Nanobody designs against C. elegans profilin-1

The starting design is a 119-residue nanobody that sits against Caenorhabditis elegans profilin-1, an actin-binding protein, mainly through CDR3 and a stretch of framework. The structures and outcomes here all come from computational prediction of the interface, and none is measured.

Target sequence: MSGWNAYIDTMTAAAPSIKRCAIVGAADGSVWARTEADNVFKASEEELKTFVALFNDVTQVPAKGADIEGVHYVVPRTEESLIFGKKENTGFFAVKTKSAVLIAVYEGPNEVAAQVRKAVESMQTYLNNAGY

Starting nanobody: QVQLQESGGGLVQPGGSLRLSCAASGFTFDDYYMYWVRQAPEKGLEWVSTISSSGSYTYYKDSVKGRFTVSRDNAKNTLYLQMNSLKPEDAAQYYCAADRYESGFPDYRGQGTQVTVSS

Numbering runs sequentially along each chain, without an antibody scheme. In CDR3, F105 lies against profilin's P76, F84, G85, K86, F93 and A113, while Y101, S103 and D107 meet the target helix spanning N110 to R117. The binder's Y35, L45 and W47 gather around target R77.

1. R100I and P106A change two CDR3 residues, neither in steady contact with profilin. With both in place, the binder is predicted to fall far below the starting design, our current lead. No reliable pose emerges. One or both old residues may support the loop's shape, but direct contacts offer no explanation.

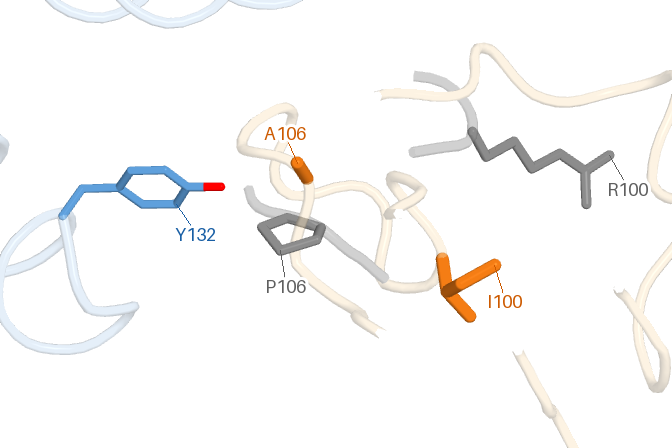
P106A and R100I near target Y132, with the old binder overlaid on the new pose, old side chains gray, new ones orange and target residues blue. Each close-up shows one of several predicted models, with close polar atoms joined by dashes; the text counts only contacts that most of the models share.

2. R100I now comes with P106L, at the same two noncontacting positions. Predicted binding after these edits is greatly reduced. Again the binder finds no convincing placement. Leucine, like alanine, lacks proline's backbone constraint, though the shared R100I could equally be responsible.

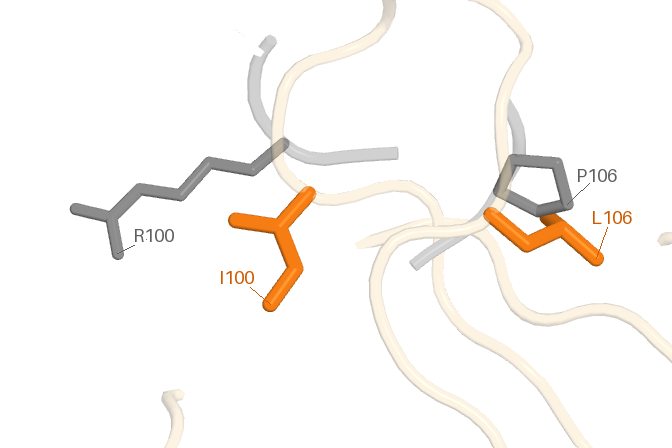
P106L and R100I, with no target residue near enough to draw.

3. Y101H replaces a tyrosine resting on target E111, and E102D shortens a glutamate that grazes target A114 and R117. The modelled variant looks like a worse binder than the current lead. Both new residues keep those contacts, but S103 loses its backbone hydrogen bond to target R117, and L45 and W47 leave target R77 and E79, respectively. The cost seems to lie in how the surrounding interface settles.

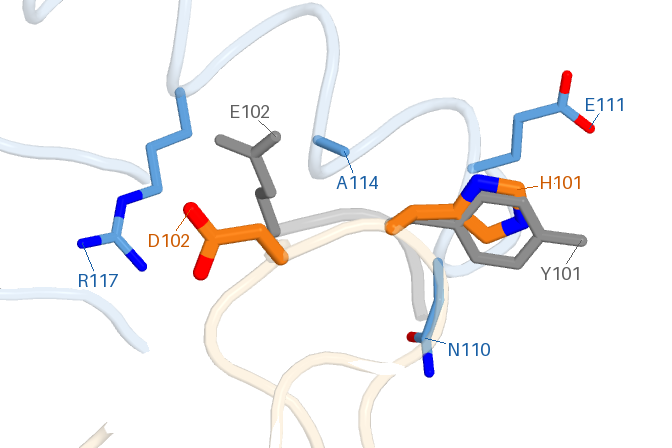
Y101H and E102D beside target N110, E111, A114 and R117.

4. S103A removes the hydroxyl from a serine that sits against target N110, A113 and A114 and has a backbone hydrogen bond to R117. With alanine in place, the binder is expected to underperform the current lead by a wide margin. Its pose becomes uncertain. This edit stands alone, so the position clearly matters to the prediction; perhaps a lone methyl offers the helix too little.

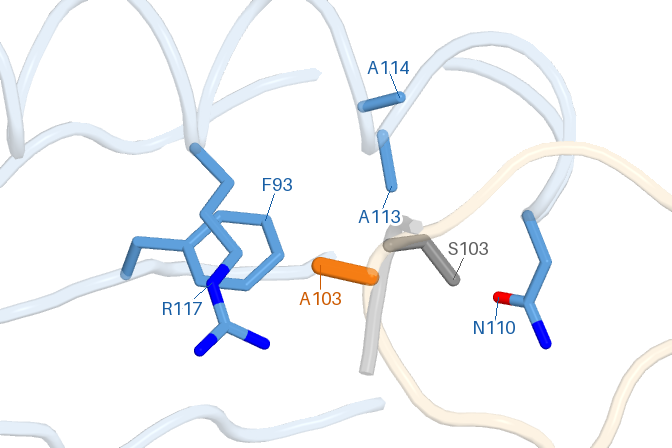
S103A among target F93, N110, A113, A114 and R117.

5. Y33H in CDR1 joins R100I; neither old residue touches profilin consistently. Computed binding after this pair is reduced. The nanobody adopts a different pose, with H33 brushing target G3 and I100 making no lasting contact. The original arrangement may have lost support, though the two edits cannot be separated.

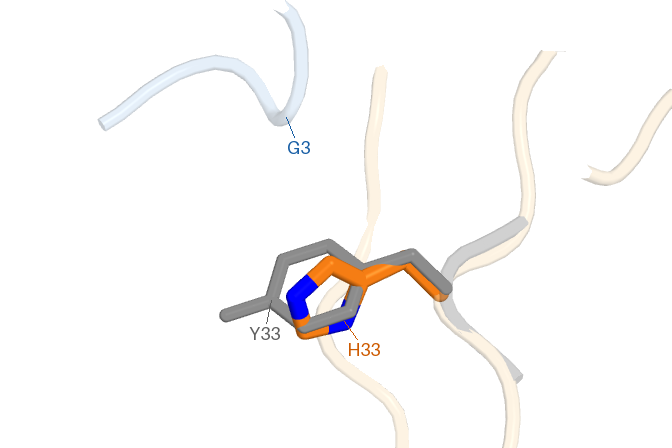
Y33H near target G3, with the old binder overlaid on the new pose.

6. S103V changes the serine on the target's N110 helix, and F105W enlarges the ring lying across the target's P76, F84 and K86 patch. In prediction, this variant looks like a far better binder than the current lead, and it takes over. V103 keeps target N110, A113 and A114 and adds F93, giving up the R117 bond. W105 lies on target V74, P76 and K86, with a backbone hydrogen bond to N110. The pose shifts: L45 and W47 leave target R77, while Y33 settles against it and Y35 hydrogen-bonds to it. Better nonpolar filling is a plausible reason, with credit belonging to the pair.

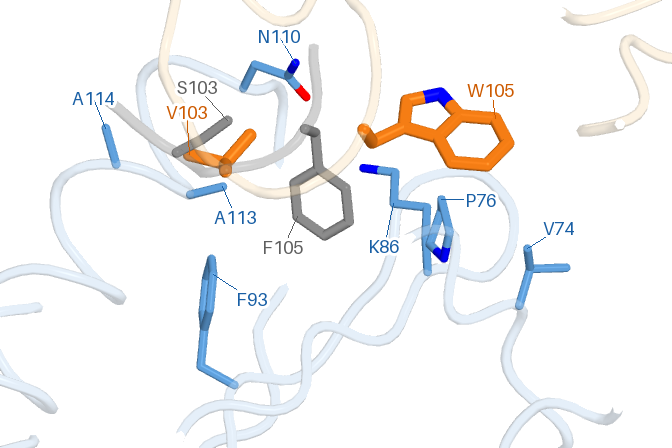
S103V and F105W with target V74, P76, K86, F93, N110, A113 and A114.

7. D99Q alters an aspartate that skims target R77 and N110, and V103Y replaces the valine nestled between target F93 and the helix. With these in place, the binder is predicted to trail the current lead badly. No dependable pose remains. Tyrosine is probably too bulky here, although losing the charge at 99 may also hurt.

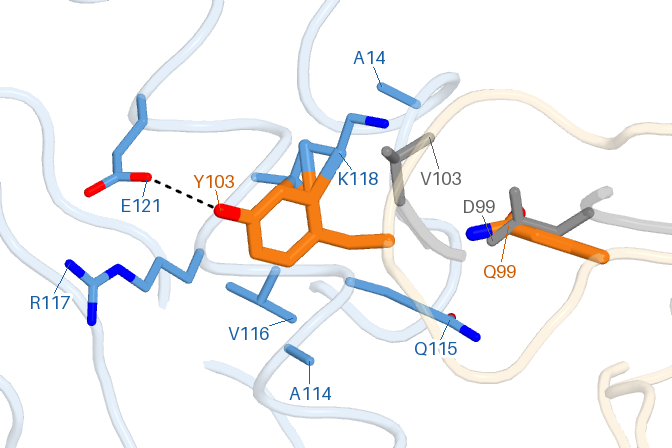
V103Y and D99Q near target A14, A114 through K118 and E121, with the old binder overlaid on the new pose.

8. D99E, Y101H and E102D come together. In the current lead, D99 only skims target R77 and N110, Y101 rests on target N110, E111 and A114 and hydrogen-bonds to E111, and E102 has a backbone hydrogen bond to target R117. Predicted binding after the edits is improved, and all three carry forward. E99 and D102 both form salt bridges with target R77, though D102 also approaches the like-charged target E79. H101 stays on target N110 and E111, D107 gains a hydrogen bond to N110, and Y35 loses its bond to R77. Glutamate's longer reach may be what helps, but the background differs from design 3, so D99E is not isolated.

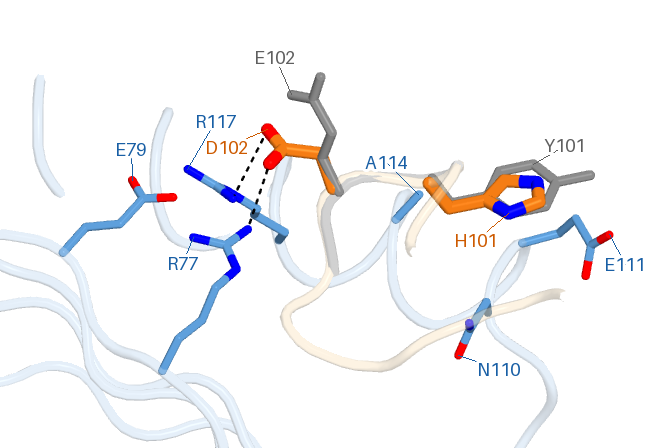
Y101H and E102D with target R77, E79, N110, E111, A114 and R117.

9. A98T and R100E alter CDR3 residues with no stable target contact. The modelled variant looks like a much worse binder than the current lead. Neither new residue engages profilin. Despite some gains elsewhere, D62 loses its salt bridge to target K64, Y35 leaves target P76 and H101 leaves target E111, suggesting an indirect effect through loop shape.

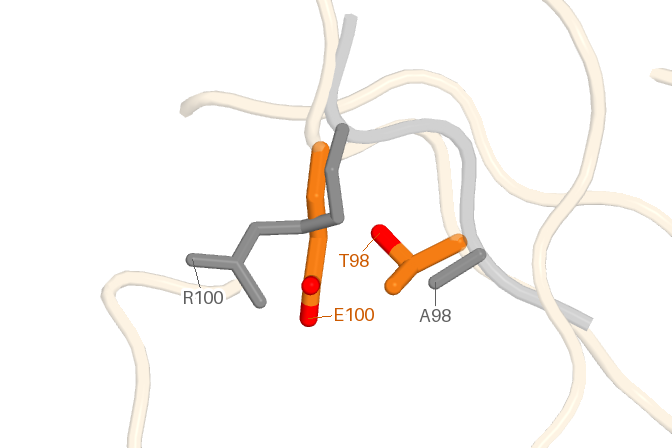
A98T and R100E, with no target residue within drawing range.

10. S53G and Y57R change noncontacting CDR2 residues, K61A trims a framework lysine grazing target A63, and V103I enlarges the valine against target F93 and the helix. With all four in place, the binder is predicted to roughly match the current lead, which stays. I103 holds the helix but loses F93, R57 brushes target T78, and D62 loses its bonds to target A63 and K64. Isoleucine seems tolerated; the contacts do not explain why these losses cost so little.

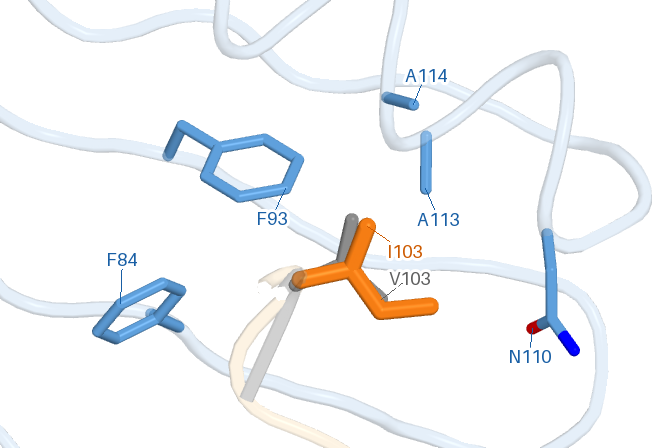
V103I among target F84, F93, N110, A113 and A114.

11. Y33W enlarges the ring lying on target R77, while framework Q93L and CDR3 R100E change residues without steady contacts. Computed binding after these edits is improved, making this the current lead. W33 still rests on R77, binder Y59 gains contact with target T59, and D102 is no longer close to target E79. A broader ring may suit arginine's flat cationic group, though no single edit can take the credit. R100E, also in design 9, is evidently acceptable in this company.

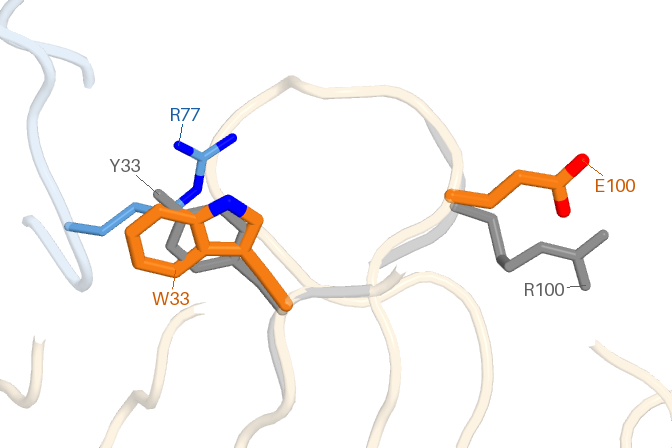
Y33W and R100E with target R77.

12. D102L replaces an aspartate whose steady contact is now a backbone hydrogen bond to target R117. In prediction, the variant looks like neither a better nor a worse binder than the current lead, and it is not kept. L102 preserves the bond, and H101 adds contact with target A114. The charge at 102 appears dispensable in this background.

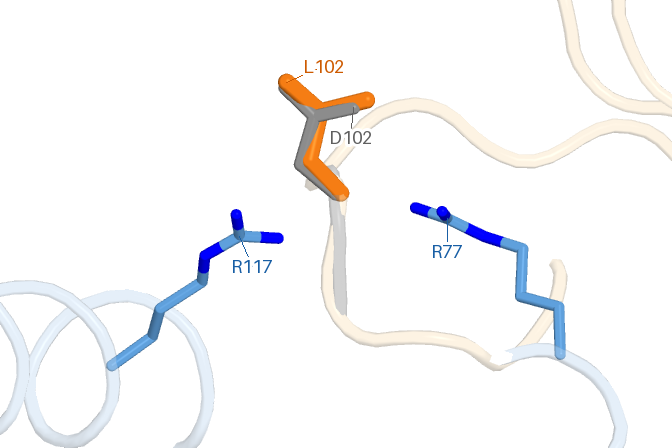
D102L beside target R77 and R117.

13. S52D and Y57R in CDR2 accompany the reversion L93Q, all at positions lacking regular target contact. With them in place, the binder is expected to perform about as well as the current lead, which stands. The new residues make no steady contacts either, which probably explains the indifference.

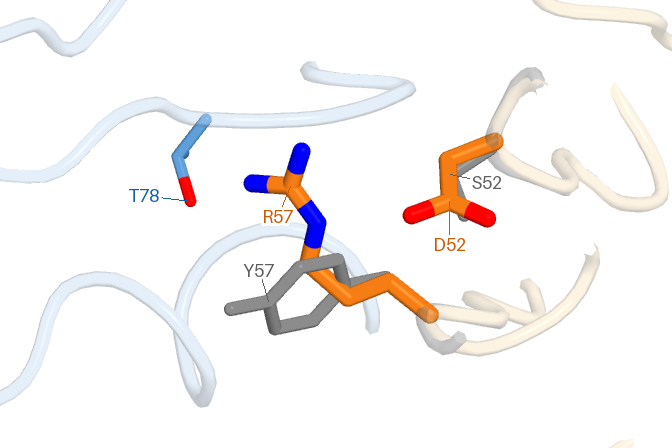
Y57R and S52D near target T78.

14. Y57R and L93Q now come with A98T, again replacing residues that do not engage profilin. Predicted binding after these edits is slightly reduced. R57 grazes target T78, and D102 gains a salt bridge to target R117 but nears the acidic E79. Comparison with design 13 casts suspicion on T98, perhaps acting through the loop, though S52D is absent too.

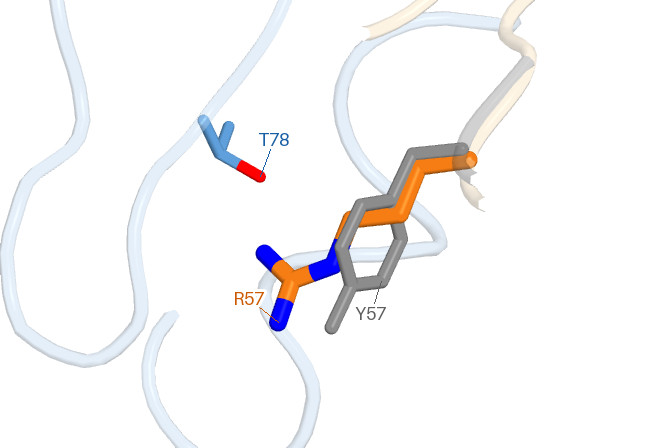
Y57R near target T78.

Design 11 is the best overall, with a confidently modelled interface and far better predicted binding than the start. It carries Y33W, Q93L, D99E, R100E, Y101H, E102D, S103V and F105W.

Final nanobody: QVQLQESGGGLVQPGGSLRLSCAASGFTFDDYWMYWVRQAPEKGLEWVSTISSSGSYTYYKDSVKGRFTVSRDNAKNTLYLQMNSLKPEDAALYYCAAEEHDVGWPDYRGQGTQVTVSS

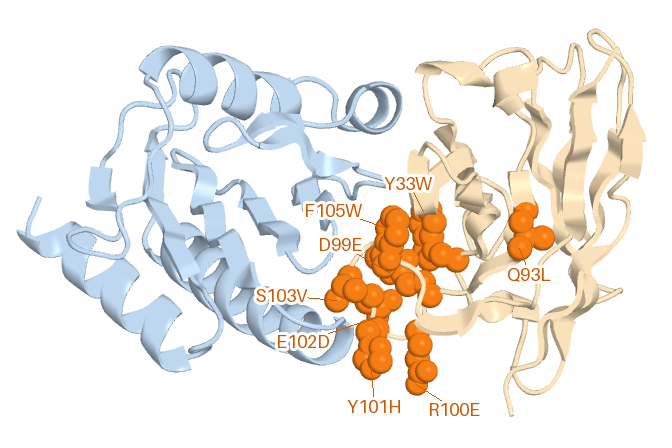
The whole final complex, with profilin pale blue, the nanobody pale orange and side chains that differ from the start as orange spheres.

The predictions favor a compact, branched nonpolar residue at binder position 103, between target F93 and the N110 helix, paired with tryptophan at 105 over target V74, P76 and K86. They favor surrounding target R77 with aromatic rings at binder 33 and 59 and an acid long enough to reach it at 99. The binder's W47 and D62 extend the interface to target P62 through K64, while P106 and D107 hydrogen-bond to target N110. Binder positions 52, 57, 93 and 102 look permissive. Avoid alanine at 103 and, on the weaker evidence of combined edits, tyrosine there, glutamine at 99, threonine at 98, isoleucine at 100 and replacement of P106.